The target was a beta-ketoacyl synthase N-terminal domain-containing protein from Paenibacillus.

Target sequence: MKTELTFNVLYSGTRSGGENQSLVDIAIAQMEANRQWLTDLDVLVLCHHANTSHAERNCAKIRRALDLLDTLPLTLGHSGSQAFSHALSLLEWLMSGGEYRRAVCILADEEFGQNGLPLPVQENPLSIIEIMPL

Starting nanobody, numbered sequentially along its chain: DVQLVESGGGLVQPGGSLRLSCAASGDTFRIFFMGWYRQAPGKQRELVATIKRNGDSKYADSVKGRFTISRDNAKNTVYLQMNSLRPEDTAVYYCNAFVWITPYELDVYWGQGTLVTVSS

Backbone model:
């Protein structure tokens, strides 16, 4: 009835301008070091600032790197500052049927140039958030 | 691709009602769900209501009991019936749609907005 979502921040950090790793690679490293986060994972949502084919490739890259064979990989792009709100709206619908009970959402606010390389910015925030129904 | 056109905004007194419409065109069969958001001057855009093709709907707490989202699948149109309007409901109202680009990717499409003014 009041089937709202709860969330738990698993990781929150920033990539400084001196780091060469992409936010996706940092997320993979964090999740690899904390594989308990991946237990019984039904949905992996990657939220990017820009909706490009690069973002789709990154969600598939994460799924392959972490061997998440039974996890639905979703990319939610072009949401800007509203990305988390949009991810919650999406997951409320996906989880309302009872089939999907645990999700991890990666908020990777990273922009890419036309050459496919990350644009240099001073700070690039990364959040990894566990989302579950109440 | 999906195009969304909102209509039905206007000026109304507190306690009044308005009905907004959002007509969808293009690849409408790929729509997963649609929703209404609103943005008051100087504030961030906030969720108001969402609705799936089958009619299942969800609401923000601030509008529960006053607003009703509905859809007409034959017209590919979503409606927002707004009753018991308050000055704090004044905003530009935007329709959006979450649309399957691929089996694994969603995109969000927006209309241009319709202004609702609730003036005491």
């Amino acid at each position: 009835m009041k089937t709202e979502l709860t969330f738990n921040v698993l990781y929150s950090g920033t990539r400084s301008g001196g780091e060469n790793q992409s936010l996706v690679d940092i997320a993979i490293a964090q999740m690899e070091a904390n594989r308990q986060w991946l237990t019984d994972l039904d949905v992996l949502v990657l939220c990017h600032h820009a909706n490009t084919s690069h973002a789709e490739r990154n969600c598939a890259k994460i799924r392959r790197a972490l061997d998440l064979l039974d996890t639905l990989p979703l990319t939610l792009g072009h949401s800007g500052s509203q990305a988390f709100s949009h991810a919650l709206s999406l997951l409320e619908w996906l989880m309302s049927g009872g089939e999907y009970r645990r999700a991890v959402c990666i908020l990777a606010d990273e922009e890419f140039g036309q050459n496919g390389l990350p644009l240099p910015v001073q700070e690039n925030p990364l959040s990894i958030i566990e989302i579950m129904p109440l | 691709d999906v195009q969304l056109v909102e209509s039905g905004g206007g000026l109304v007194q507190p306690g009044g009602s308005l009905r907004l419409s959002c007509a969808a065109s293009g690849d409408t069969f790929r729509i997963f769900f649609m929703g209404w958001y609103r943005q008051a001057p100087g504030k961030q855009r906030e969720l108001v209501a969402t609705i799936k093709r089958n009619g299942d709907s969800k609401y923000a707490d601030s509008v529960k009991g006053r607003f009703t989202i509905s859809r007409d699948n034959a017209k590919n149109t979503v409606y927002l019936q707004m009753n018991s309007l308050r000055p704090e409901d004044t905003a530009v109202y935007y329709c959006n749609a979450f649309v399957w680009i691929t089996p694994y990717e969603l995109d969000v499409y927006w209309g241009q907005g319709t202004l609702v003014t609730v003036s005491s």

All structures and binding outcomes described here were predicted by a model, and none was measured.

The first variant carried T102Q in CDR3, where the binder's Thr102 only grazed target Glu56. The substitution was predicted to stabilize the complex, and this variant became the parent, the design on which further changes were made. Gln102 had no consistent partner on the target, so its contacts did not explain the gain.

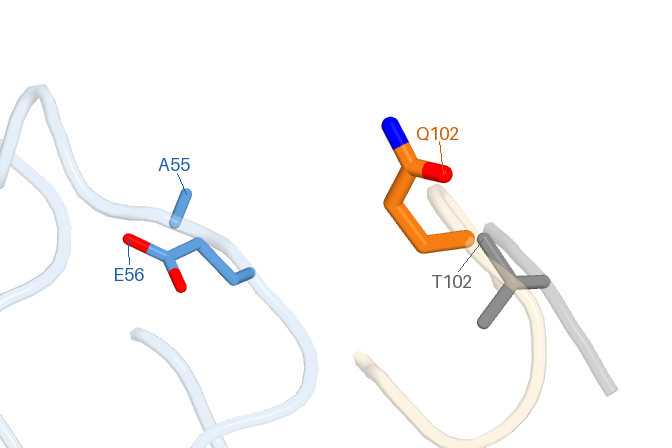
T102Q near target Ala55 and Glu56, with the old side chain gray, the new one orange and target residues blue. Each close-up shows one of several predicted models, with close polar atoms joined by dashes; a bond that most other predictions lack is treated as absent in the text.

Y104S replaced a CDR3 tyrosine that lay against target Leu72 and Pro73 and formed a backbone hydrogen bond with target Thr75. In the model, this binder underperformed the parent. Ser104 kept the backbone bond but lost the packing, suggesting that the ring's cover of this nonpolar patch mattered.

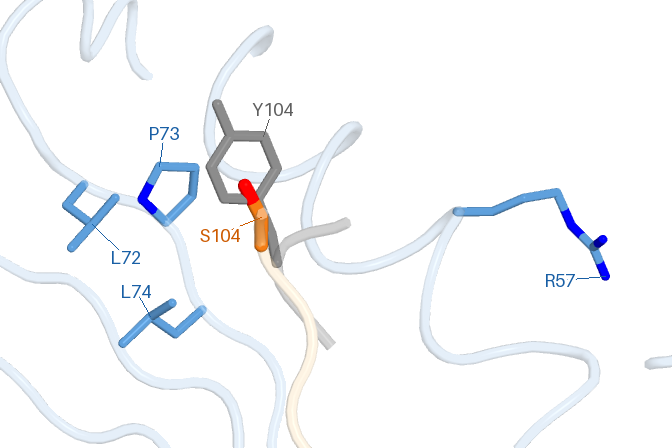
Y104S with target Arg57, Leu72, Pro73 and Leu74.

T50I altered CDR2, where Thr50 touched target Trp93 and hydrogen-bonded to it. Versus the parent, the variant was predicted to be a far weaker binder. It could not be placed reliably on the target. Isoleucine is larger than threonine and has no hydroxyl, so crowding or the missing bond may have been responsible.

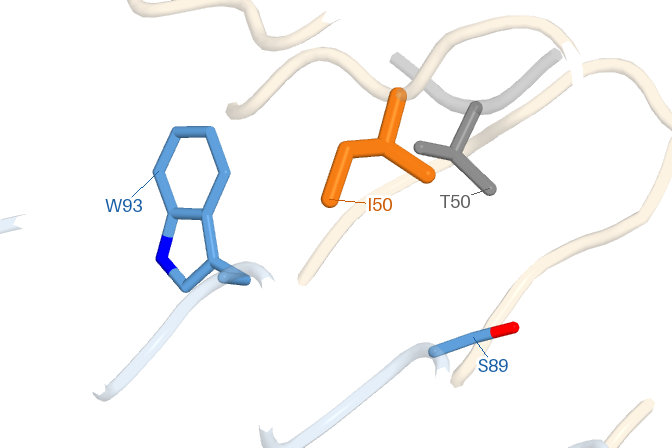
T50I beside target Ser89 and Trp93.

S57R+L106I changed two loops. In CDR2, Ser57 brushed target Trp93; in CDR3, Leu106 rested on target Leu90 and made backbone hydrogen bonds with target Thr75 and Gly77. The computed outcome was a greatly destabilized complex. No dependable binding geometry emerged, and this variant alone could not separate the two effects.

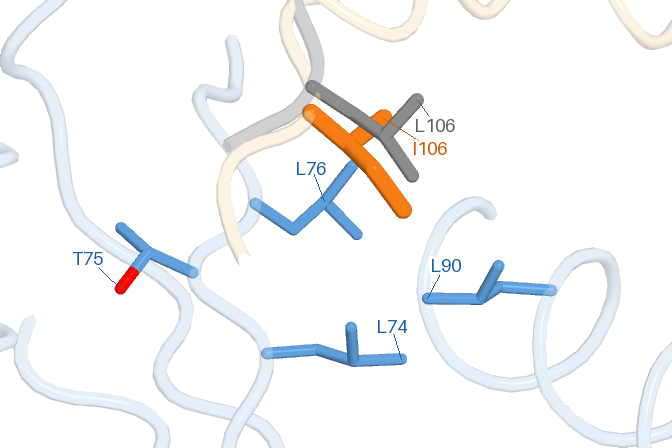
L106I among target Leu74, Thr75, Leu76 and Leu90.

K58L removed a CDR2 lysine that contacted target Met1, Glu92 and Trp93 and hydrogen-bonded to target Thr3. The binder with K58L was expected to fall short of the parent. Leu58 retained only the Glu92 and Trp93 contacts. Lysine's reach and positive charge probably suited a site beside an acidic residue better.

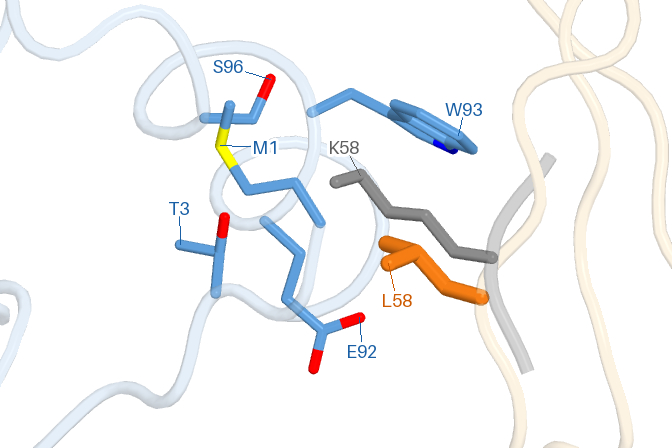
K58L with target Met1, Thr3, Glu92 and Trp93.

F33D put an aspartate in CDR1, where Phe33 had nestled against Ser89, Leu90 and Trp93 of a target helix. Compared with the parent, it was modelled as a much weaker binder. Its placement was uncertain, but trading a broad ring for a short, charged group would plausibly lose packing and force a charge against a largely nonpolar surface.

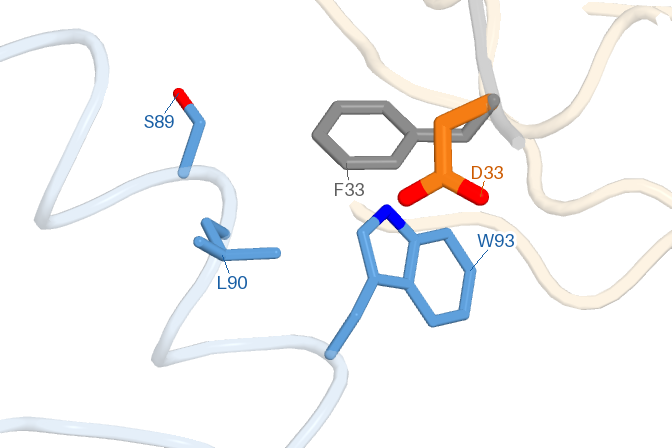
F33D overlaid on the parent's pose, with target Ser89, Leu90 and Trp93.

F98L exchanged the CDR3 phenylalanine that contacted target Leu76 and His86. The substitution was predicted to destabilize the complex severely, and the model settled on no convincing arrangement. Since leucine is also hydrophobic, the site seemed to need the size or flat face of an aromatic ring.

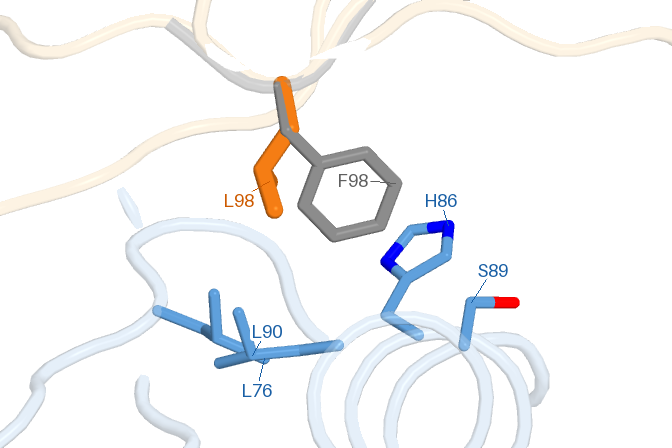
F98L overlaid on the parent's pose, with target Leu76, His86, Ser89 and Leu90.

K52L replaced a CDR2 lysine that leaned on target Trp93. This binder was predicted to outbind the parent by a wide margin and became the new parent. Leu52 touched the same tryptophan. The likely benefit was a better chemical match, because leucine could cover the indole ring without bringing along a charge that prefers water.

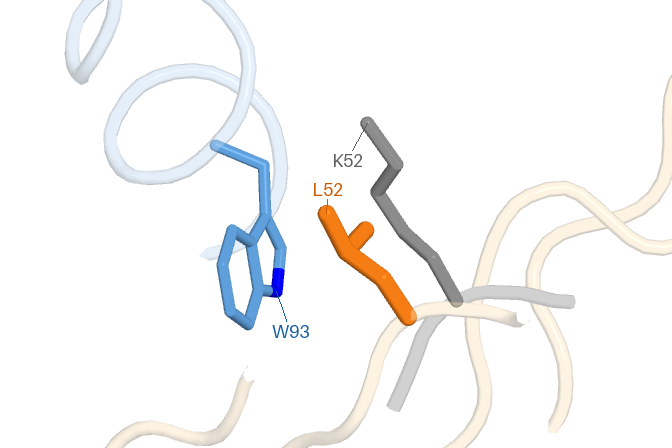
K52L beside target Trp93.

Q102T+E105S restored the original threonine at one CDR3 position and removed an acid at another. Gln102 had no lasting contact, while Glu105 touched target Thr75 and, in the starting design, had sat close to target Glu56. Versus the parent, the variant was predicted to be the stronger binder, and both substitutions were carried forward.

Thr102 and Ser105 each touched and hydrogen-bonded to target Glu56, and Ser105 also bonded to target Thr75. Elsewhere, binder Phe32 gained contact with target Trp93, and binder Phe98 with target Leu90. Offering the target's glutamate hydroxyls in place of a like charge probably helped, though neither substitution could be credited alone.

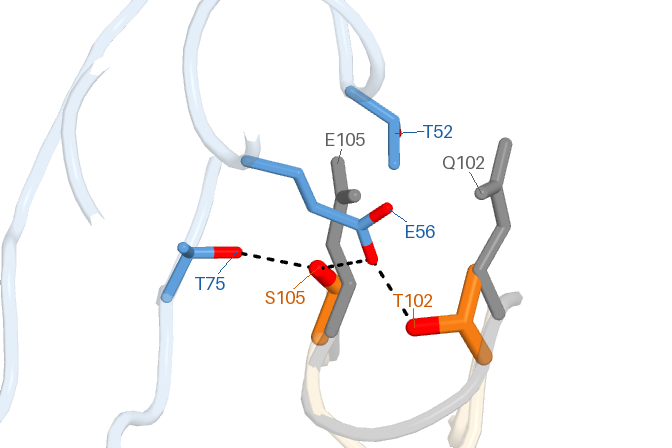
Q102T+E105S with target Thr52, Glu56 and Thr75.

K58V returned to binder Lys58, which now lay against target Glu92 and Trp93. The modelled complex was strongly destabilized, with no trustworthy pose. Like leucine, valine lacks the positive charge, and its still shorter side chain may have been unable to reach these partners.

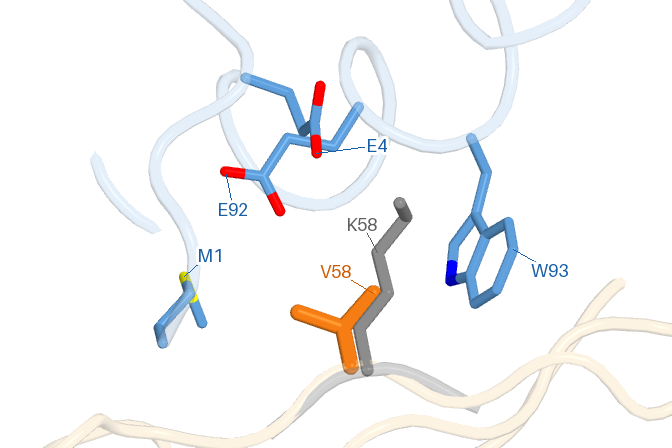
K58V overlaid on the parent's pose, with target Met1, Glu4, Glu92 and Trp93.

F29S+F98Y changed CDR1's Phe29, which had no regular target contact, and CDR3's Phe98, which touched target Leu76, His86 and Leu90. The binder roughly matched the parent in predicted binding and was not adopted. Ser29 stayed off the target. Tyr98 lost both leucine contacts but kept His86 and added a hydrogen bond to it, while binder Asp107 picked up target Gly77 and His78. Gains and losses may have cancelled.

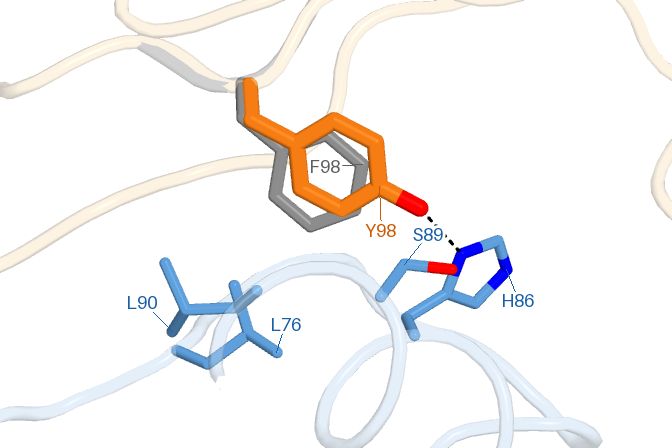
F98Y from F29S+F98Y, with target Leu76, His86, Ser89 and Leu90.

D56G removed a CDR2 side chain that rested against target Trp93. The variant was expected to bind about as well as the parent, which was retained. Gly56 scarcely reached the tryptophan, suggesting that the aspartate's contact had contributed little.

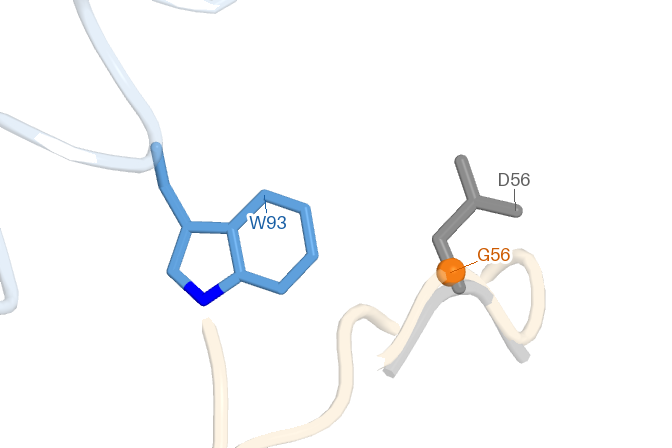
D56G near target Trp93.

F98Y was next made alone, adding a hydroxyl to the binder ring that met target Leu76, His86 and Leu90. It left the predicted stability essentially unchanged, and the parent stayed. Tyr98 again traded the leucine contacts for a hydrogen bond to His86, to which binder Tyr37 now also bonded. Set beside F98L, this supported the ring as the important feature.

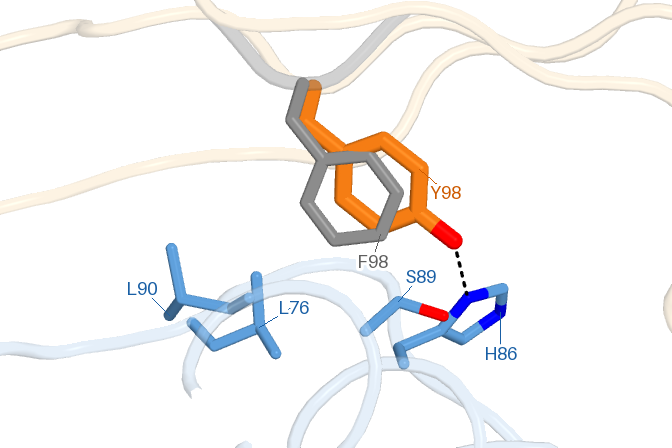
F98Y alone, with target Leu76, His86, Ser89 and Leu90.

F33P+S105R replaced binder Phe33, seated on target Ser89, Leu90 and Trp93, and binder Ser105, bonded to target Glu56 and Thr75. In the prediction, this binder fell far below the parent and had no well-defined pose. Proline may have cost aromatic packing and distorted CDR1, or arginine may have been too bulky for the serine's site; the effects could not be separated.

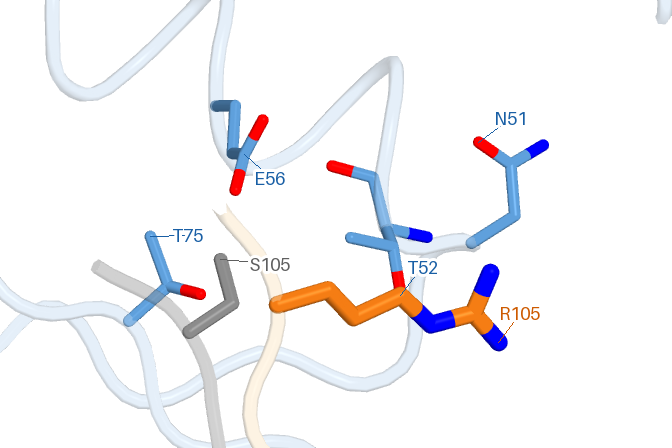
S105R overlaid on the parent's pose, with target Asn51, Thr52, Glu56 and Thr75.

F32L+V108N altered CDR1's Phe32, which covered target Leu90, Trp93 and Leu94, and CDR3's Val108, which touched target His86. Against the parent, the variant was computed to be much the weaker binder.

Leu32 no longer reached Leu94, while Asn108 hydrogen-bonded to target Gly77, Ser79 and His86. Binder Phe33, Thr50 and Asp56 all lost contacts with target Trp93, although binder Trp100 gained one. The new polar bonds apparently failed to offset the disruption around that tryptophan, but neither substitution could be blamed individually.

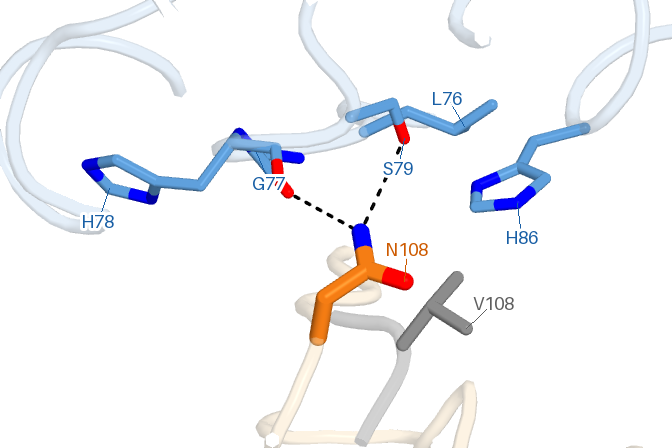
V108N with target Leu76, Gly77, His78, Ser79 and His86.

L106I, now on its own, changed the CDR3 leucine that contacted target Leu90 and paired through its backbone with target Thr75 and Gly77. The predicted outcome was a sharply destabilized complex. Ile106 kept all these interactions and added target Leu76, so the contacts did not account for the loss. One possibility was that branching closer to the backbone fitted poorly here.

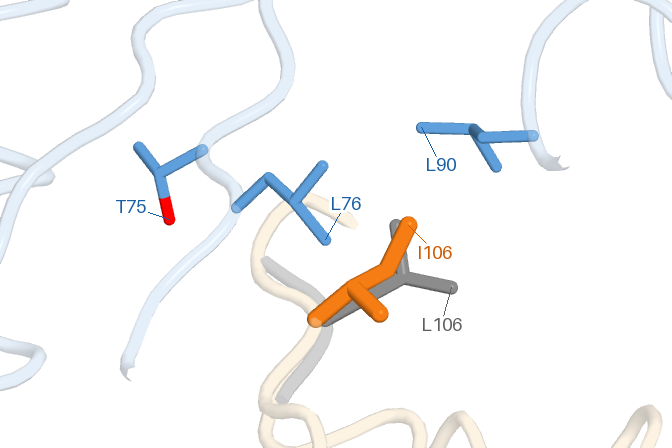
L106I alone, with target Thr75, Leu76 and Leu90.

Y59V shortened a CDR2 residue that only skimmed target Met1 and Lys2. The binder was predicted to be about level with the parent and did not replace it. Val59 made no persistent target contact, consistent with a peripheral position that had little to lose.

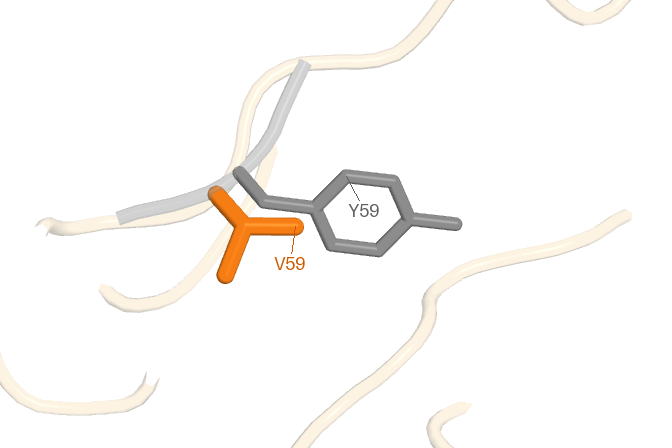
Y59V, with no target residue close enough to be drawn.

T50Y placed a large ring where binder Thr50 hydrogen-bonded to target Trp93. Versus the parent, the variant was expected to bind far more weakly. Tyr50 touched target Ser89 and bonded to target Glu92 instead, while binder Phe32 lost target Leu94 and binder Phe98 lost target Leu90. As with isoleucine, extra bulk and the absent Trp93 bond were the likely causes.

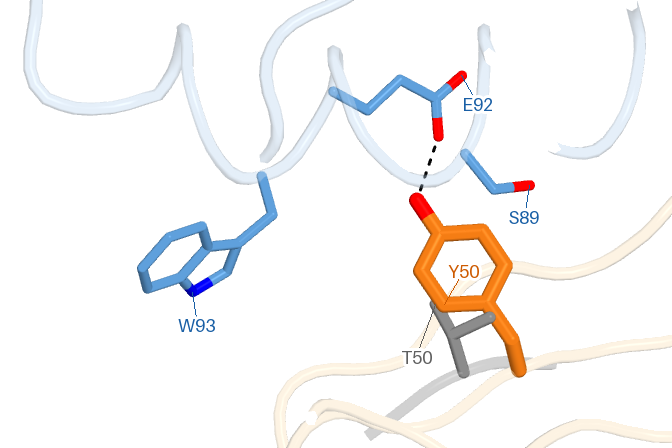
T50Y with target Ser89, Glu92 and Trp93.

The best design overall was the parent established by Q102T+E105S. Because position 102 had returned to threonine, it differed from the start only by K52L+E105S. It was predicted to bind far better than the starting nanobody, and its interface was modelled with confidence.

Final sequence: DVQLVESGGGLVQPGGSLRLSCAASGDTFRIFFMGWYRQAPGKQRELVATILRNGDSKYADSVKGRFTISRDNAKNTVYLQMNSLRPEDTAVYYCNAFVWITPYSLDVYWGQGTLVTVSS

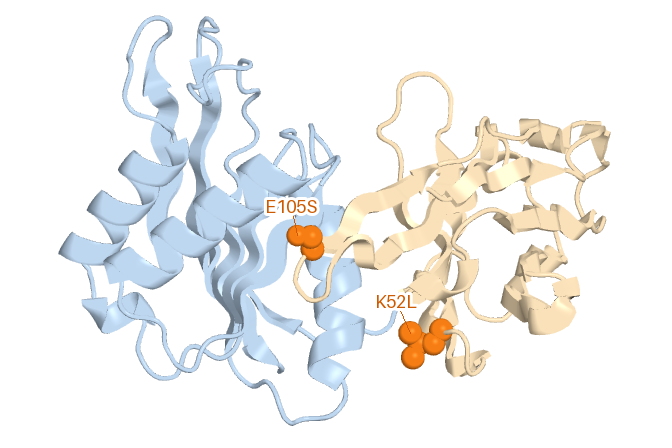
The final complex, with the target pale blue, the binder pale orange and the side chains changed by K52L+E105S as orange spheres.

Taken together, the predictions favored a binder that covered the target's helical surface from His86 to Leu94 with nonpolar side chains. On the binder, that meant phenylalanine at 33 and probably 32, leucine at 52, and phenylalanine or tyrosine at 98. Beside target Trp93, they also favored the binder's small, hydrogen-bonding Thr50 and its long, positive Lys58, which reached target Glu92 as well.

Along the target strand from Leu72 to Gly77, the preferred binder paired its CDR3 backbone with the target's, keeping a ring at 104 and leucine rather than isoleucine at 106. Facing target Glu56, small hydroxyl side chains at binder positions 102 and 105 were favored as a pair. Binder positions 56 and 59, and apparently 29, tolerated the substitutions tried. The predictions argued against stripping aromatic rings from the core of the interface, enlarging binder Thr50, shortening binder Lys58 to a nonpolar residue, or placing a charge at binder positions 33 or 52.